Side-chain changes in a minibinder against a Bacilli ribosomal protein domain

The target is the ribosomal protein eL8/eL30/eS12/Gadd45 domain-containing protein from Bacilli.

Target sequence: MNRTKALNMLGLAMRAGKLVTGEEMTLKEIRNEKAALIILASDAGKNTQKKIKDKSSYYEIPLLDAFSTDEISAAIGKPRMVIGILDQGFARKVQELILG

Starting binder sequence: STKKKLRKYKKETKDLAKRIKKANKKEAEEIKKETVELLKAIKSAISGDPRLDAYVVFLEDLIDLAEDEREKSTMLTVMKVMVQVIDEALAILN

All structures and binding changes here come from a computer model's assessment of each variant's interface, and none is measured.

1. Problem: With the starting design as the baseline, what does T77->W in binder helix 4 do? Solution: Predicted affinity falls sharply. T77 rests against the target's K18 and F90, whereas the tryptophan variant cannot be placed reliably on the target. The large double ring probably needs more room than this site offers.

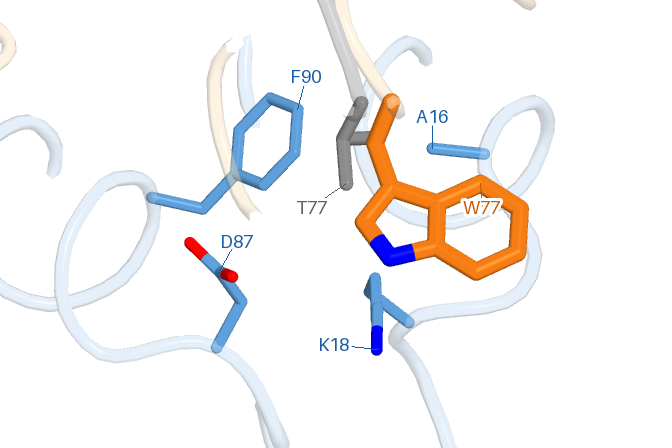
T77->W beside target A16, K18, D87 and F90, with the old side chain gray, the new one orange and target residues blue. Dashes in these pictures mark polar contacts in a single prediction; some don't hold up in repeat predictions, and the text doesn't count them.

2. Problem: How do V57->Q and D61->G, both in helix 3, fare together? Solution: The pair is predicted to be harmless, but brings no gain and is not kept. Position 57 loses a faint contact with target N8. Position 61 gives up its hydrogen bond to the same residue, and the glycine only grazes target M9 and L12. That bond appears dispensable.

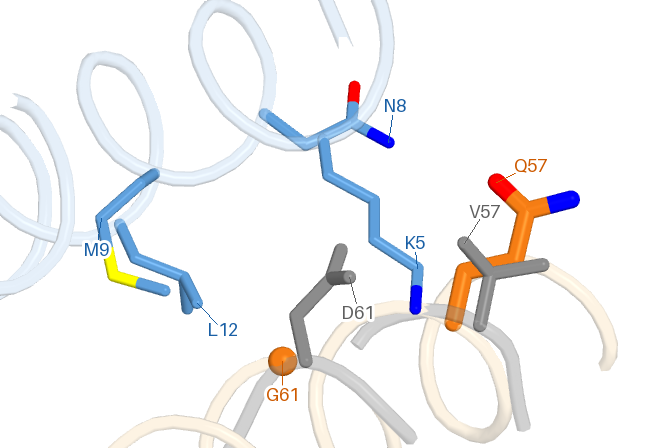
V57->Q and D61->G with target K5, N8, M9 and L12.

3. Problem: What follows from L65->K in helix 3, E71->D in the next loop and E88->N in helix 4? Solution: This is a much poorer predicted binder, with no dependable bound structure. In the baseline, L65 lies against target M9, F90 and K93, E71 brushes target Q88 and R92, and E88 forms a salt bridge with target R15. A charge in the leucine's greasy site is a plausible cause, though the changes are not separated.

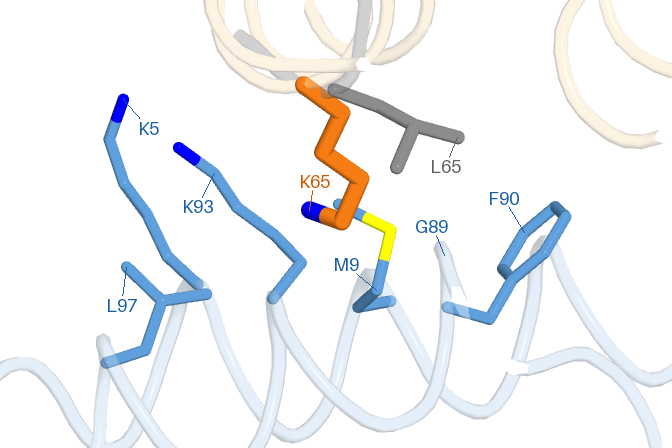
L65->K overlaid on the baseline pose, near target M9, F90 and K93.

4. Problem: How does T77->F in helix 4 compare with the baseline? Solution: It is expected to reduce affinity. Phenylalanine keeps the contacts with target K18 and F90 and adds target D87, but binder D64 loses its backbone hydrogen bond to target K93. The ring may fit only by nudging the rest of the interface out of place.

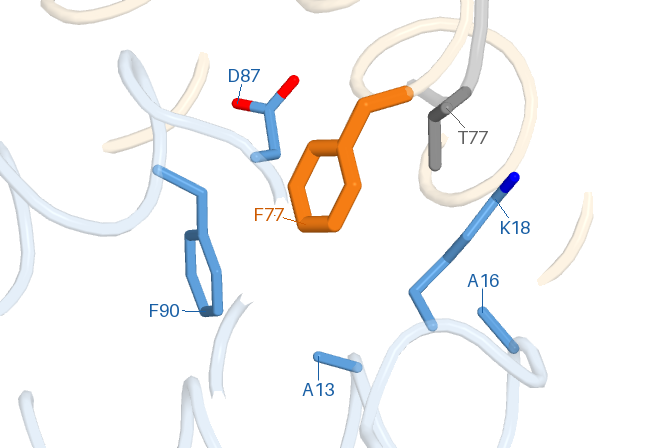
T77->F among target A13, A16, K18, D87 and F90.

5. Problem: What happens with L65->T in helix 3 and T74->N in helix 4? Solution: Predicted affinity falls steeply, and the binder's placement becomes uncertain. T74 normally sits against target D87, G89 and F90, hydrogen bonding to D87 and the G89 backbone. Asparagine may miss that geometry, while threonine at 65 offers less nonpolar surface to target M9 and F90. Either change could be responsible.

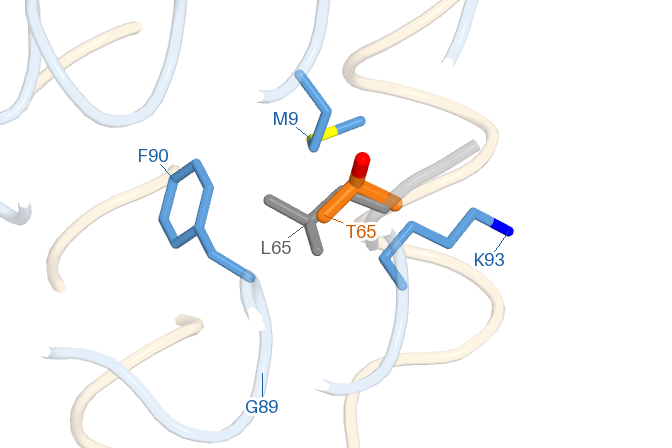
L65->T overlaid on the baseline pose, near target M9, G89, F90 and K93.

6. Problem: What is the effect of D64->F in helix 3? Solution: Predicted affinity holds level, so D64 stays. A backbone hydrogen bond to target K93 gives way to packing against target K5, M9, K93 and L97. Binder D68 also escapes the like charge of target E96, while binder T74 stops packing against target D87. The gains and losses may cancel.

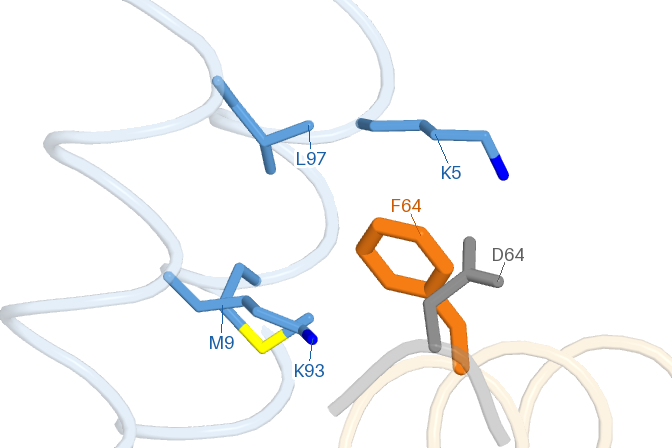
D64->F with target K5, M9, K93 and L97.

7. Problem: How does the design respond to L65->D in helix 3 with E71->D in the loop? Solution: The pair is predicted to be very harmful, and no reliable complex emerges. The loop change preserves the charge of a residue that only skims target Q88 and R92. Suspicion therefore falls on position 65, where a carboxylate would have to shed water to lie against target M9 and F90.

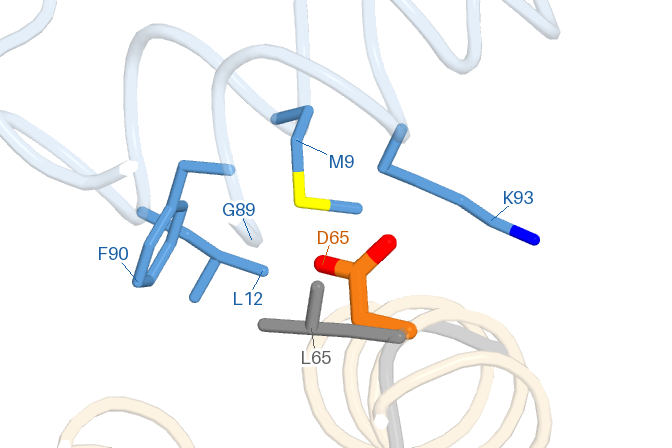
L65->D overlaid on the baseline pose, near target M9, L12, F90 and K93.

8. Problem: What comes of the neighboring helix 3 changes D61->E and L62->K? Solution: They are expected to reduce affinity greatly, leaving no trustworthy bound arrangement. Beforehand, D61 hydrogen bonds to target N8 and L62 lightly touches target L12. The longer glutamate may crowd the interface, or lysine may bring charge into nonpolar surroundings.

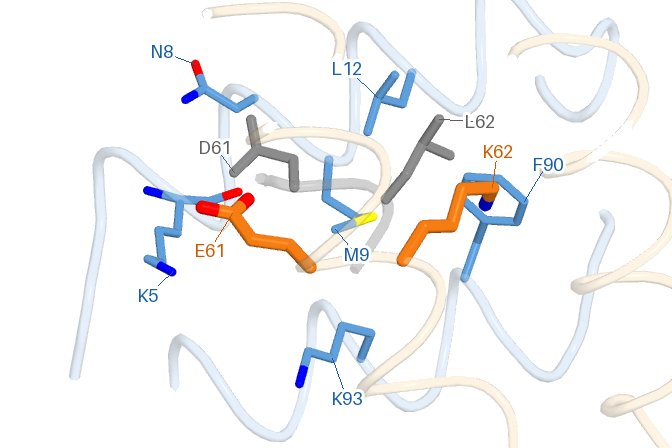
D61->E and L62->K overlaid on the baseline pose, near target N8, M9, L12 and F90.

9. Problem: What does T77->S in helix 4 do? Solution: Predicted affinity rises sharply, and this variant becomes the baseline. Serine stays against target F90 but lets go of target K18. Along the helix, binder K80 now meets target A16, binder V81 reaches target R15, and binder Q84 hydrogen bonds to that arginine's backbone. Removing a methyl group seems to let the helix settle closer, consistent with the poor results for both aromatic replacements.

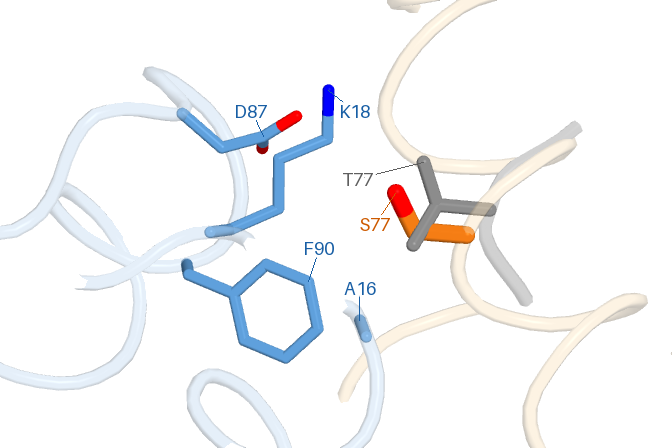
T77->S beside target A16, K18, D87 and F90.

10. Problem: How does V57->S in helix 3 fare? Solution: Expected affinity is essentially unchanged, and V57 is retained. Valine only brushes target N8 and serine makes no lasting contact, so little seems to be at stake.

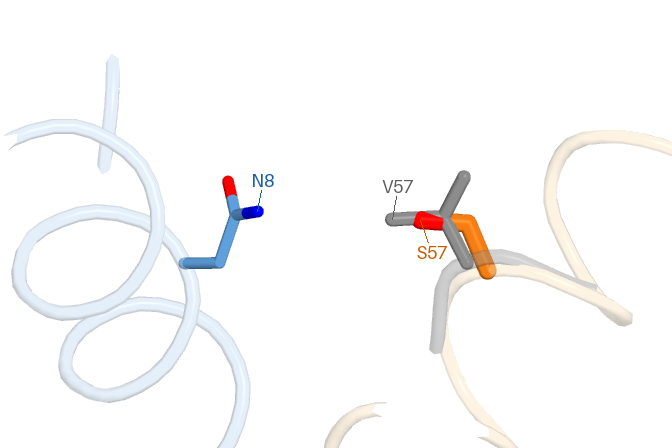
V57->S near target N8.

11. Problem: What happens when D61->G in helix 3 accompanies V85->L in helix 4? Solution: The result is a better predicted binder, and both changes enter the baseline. Position 61 trades a salt bridge to target K5 and a hydrogen bond to target N8 for glancing contact with target M9 and L12. The longer L85 reaches target R15, where valine had no stable contact, while binder K80 leaves target A16. The leucine's packing may explain the gain, but it is never tested alone.

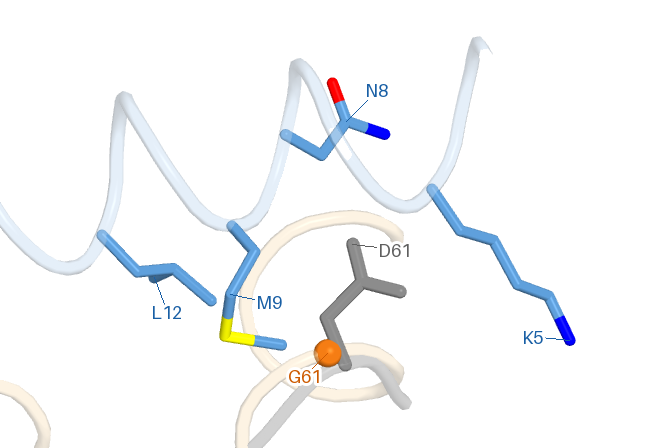
D61->G with target K5, N8, M9 and L12.

12. Problem: What is the effect of G61->F in helix 3? Solution: Predicted affinity falls a long way. Glycine lies just within reach of target M9 and L12, whereas the ring rests on target K5 and N8. Binder D64 gains a salt bridge to target K5 and binder K80 regains target A16, but D64 no longer packs against target K93, nor L85 against target R15. Bulk at 61 probably shifts how the helices sit.

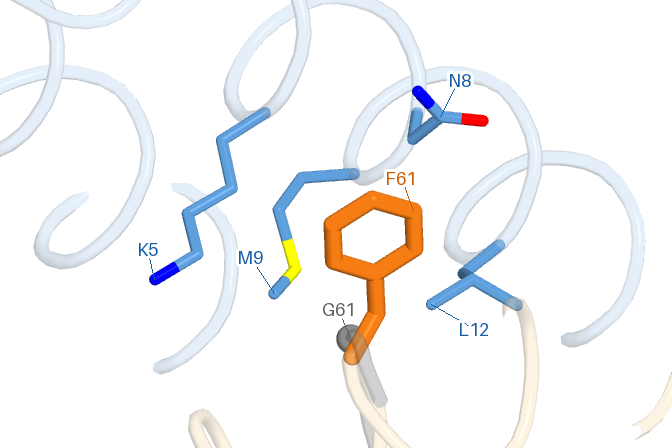
G61->F with target K5, N8, M9 and L12.

13. Problem: How does L62->E in helix 3 compare with the baseline? Solution: It is predicted to be severely harmful, with no convincing docked structure. L62 now packs against target L12, and glutamate is a poor partner for that hydrocarbon side chain. This single change suggests that position 62 needs to stay nonpolar.

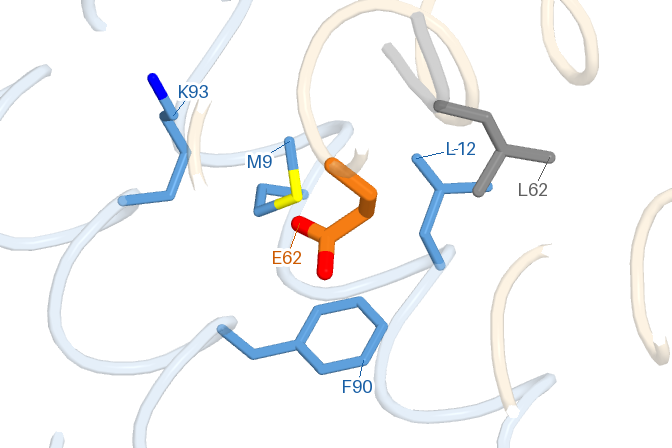
L62->E overlaid on the baseline pose, near target M9, L12, F90 and K93.

14. Problem: What if L62->E is combined with E88->K in helix 4? Solution: This too is a far poorer predicted binder that cannot be positioned with confidence. Besides replacing the leucine facing target L12, it puts a positive charge where E88 pairs with target R15. Since L62->E is so damaging alone, the cost of the charge reversal is unknown.

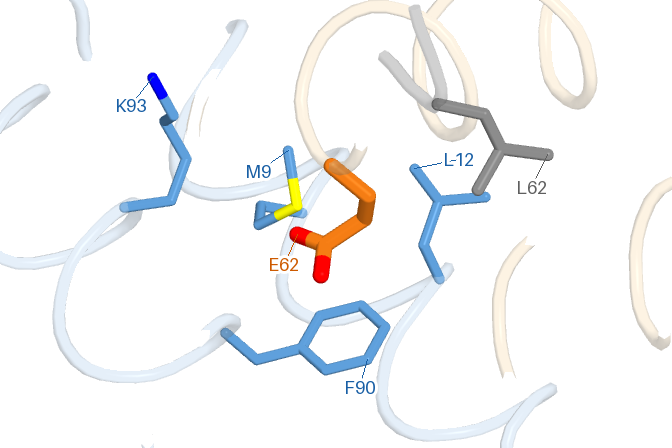
L62->E from this pair overlaid on the baseline pose, near target M9, L12, F90 and K93.

15. Problem: What do K22->N in helix 1 and D64->E in helix 3 do together? Solution: Predicted affinity hardly moves, and neither is kept. Position 22 has no persistent target contact in either form. The acid at 64 switches its packing and salt bridge from target K93 to target K5, and binder L65 also loses touch with K93. One lysine partner appears about as good as the other.

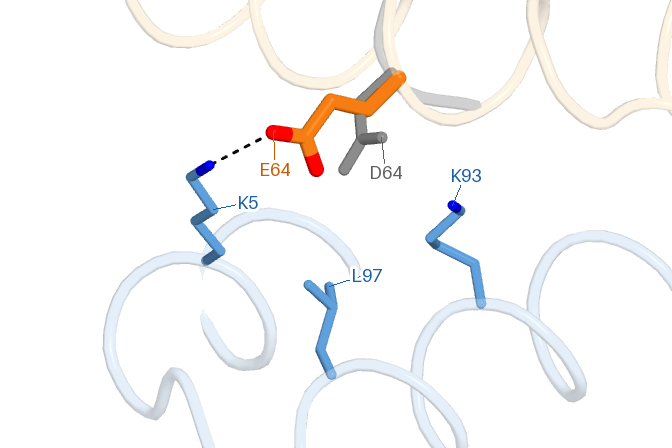
D64->E with target K5, K93 and L97.

16. Problem: How does the design respond to V57->T in helix 3? Solution: The change is predicted to be harmless, and the baseline stands. A faint touch on target N8 becomes a backbone hydrogen bond without evident benefit, again suggesting a tolerant position.

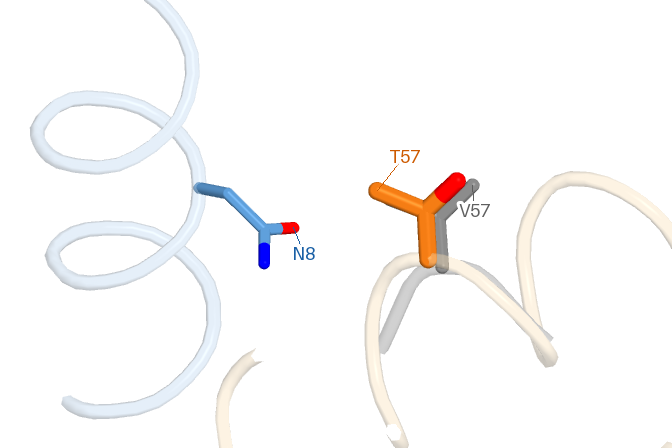
V57->T near target N8.

17. Problem: What comes of F58->M in helix 3 with the loop changes S47->T and E69->A? Solution: They are expected to enhance affinity, and all three join the baseline. Flexible M58 keeps the ring's contact with target L12 and adds target R15, while position 47 has no steady partner before or after. A69 gives up a salt bridge to target R92, which instead gains a backbone hydrogen bond with binder D68 and packing from binder R70. D68 also settles against target K93 as L65 leaves it, and T74 loses target F90. The benefit could come from the methionine, the rearranged loop contacts or both.

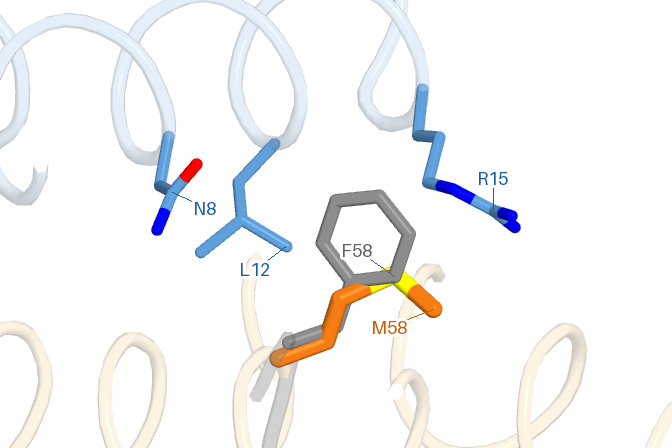
F58->M with target N8, L12 and R15.

18. Problem: What does D68->I in helix 3 do? Solution: Predicted affinity stays about the same, so D68 remains. Isoleucine preserves the backbone hydrogen bond to target R92 and packing on target K93, removes a like charge near target E96, and joins binder L65 in reaching target G89. Binder D64, however, turns from target K93 to target K5. The contacts do not clearly explain why no gain results.

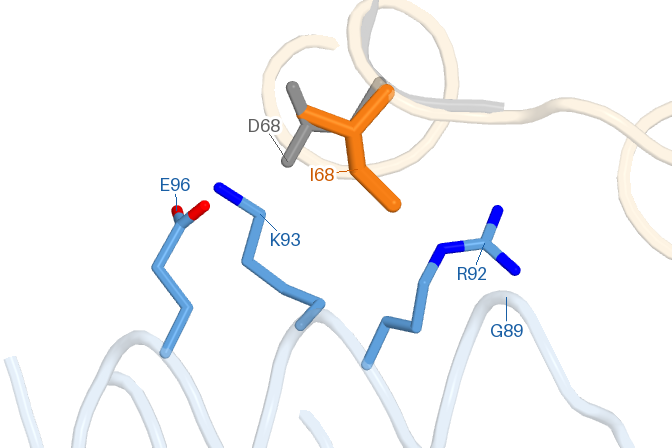
D68->I with target G89, R92, K93 and E96.

19. Problem: How does V81->I in helix 4 fare? Solution: It is an equally good predicted binder, or nearly so, and V81 stays. Isoleucine retains target R15 and A16 and extends to target L12, while binder Q84 gains a hydrogen bond to R15. The site seems to accept the extra carbon without rewarding it.

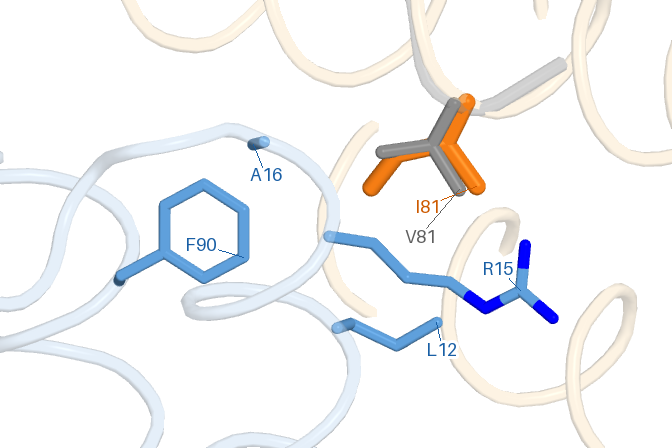
V81->I with target L12, R15, A16 and F90.

The best design overall is variant 17, a far better predicted binder than the start, with a confidently modelled interface. It carries S47->T, F58->M, D61->G, E69->A, T77->S and V85->L.

Final binder sequence: STKKKLRKYKKETKDLAKRIKKANKKEAEEIKKETVELLKAIKSAITGDPRLDAYVVMLEGLIDLAEDAREKSTMLSVMKVMVQLIDEALAILN

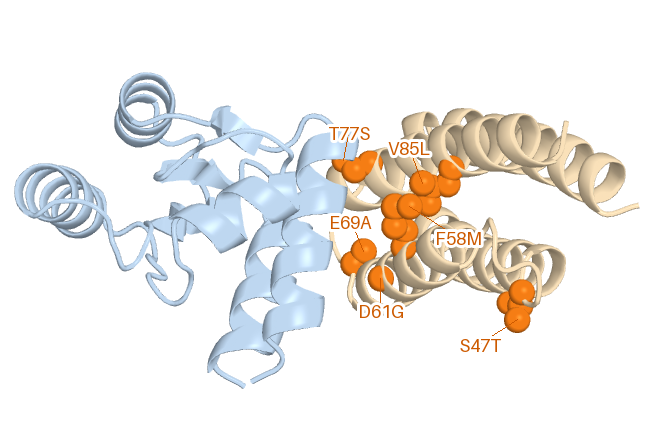
The whole final complex, with the target pale blue, the binder pale orange and side chains that differ from the start as orange spheres.

Against this target, the predictions favor a nonpolar center: binder M58 and L62 on target L12, L65 on target M9 and F90, and valine or isoleucine at 81 on target R15 and A16. They also favor small side chains at two positions, most clearly serine at 77 against target F90, and glycine or aspartate at 61.

Around that center, the favored design uses polar groups. The hydroxyl-bearing binder residues S73 and T74 hydrogen bond to target D87, and binder T74, K80 and Q84 bond to the target backbone at G89, A16 and R15, respectively. The binder acids D64, E71 and E88 pair with target K93, R92 and R15, although most of these polar contacts are not tested singly. Binder positions 57, 64 and 68 tolerate the replacements tried, and extra contacts there bring no predicted gain. Above all, the predictions favor keeping aromatic bulk away from 61 and 77, charge away from 62 and, judging from combined changes, polar or charged side chains away from 65.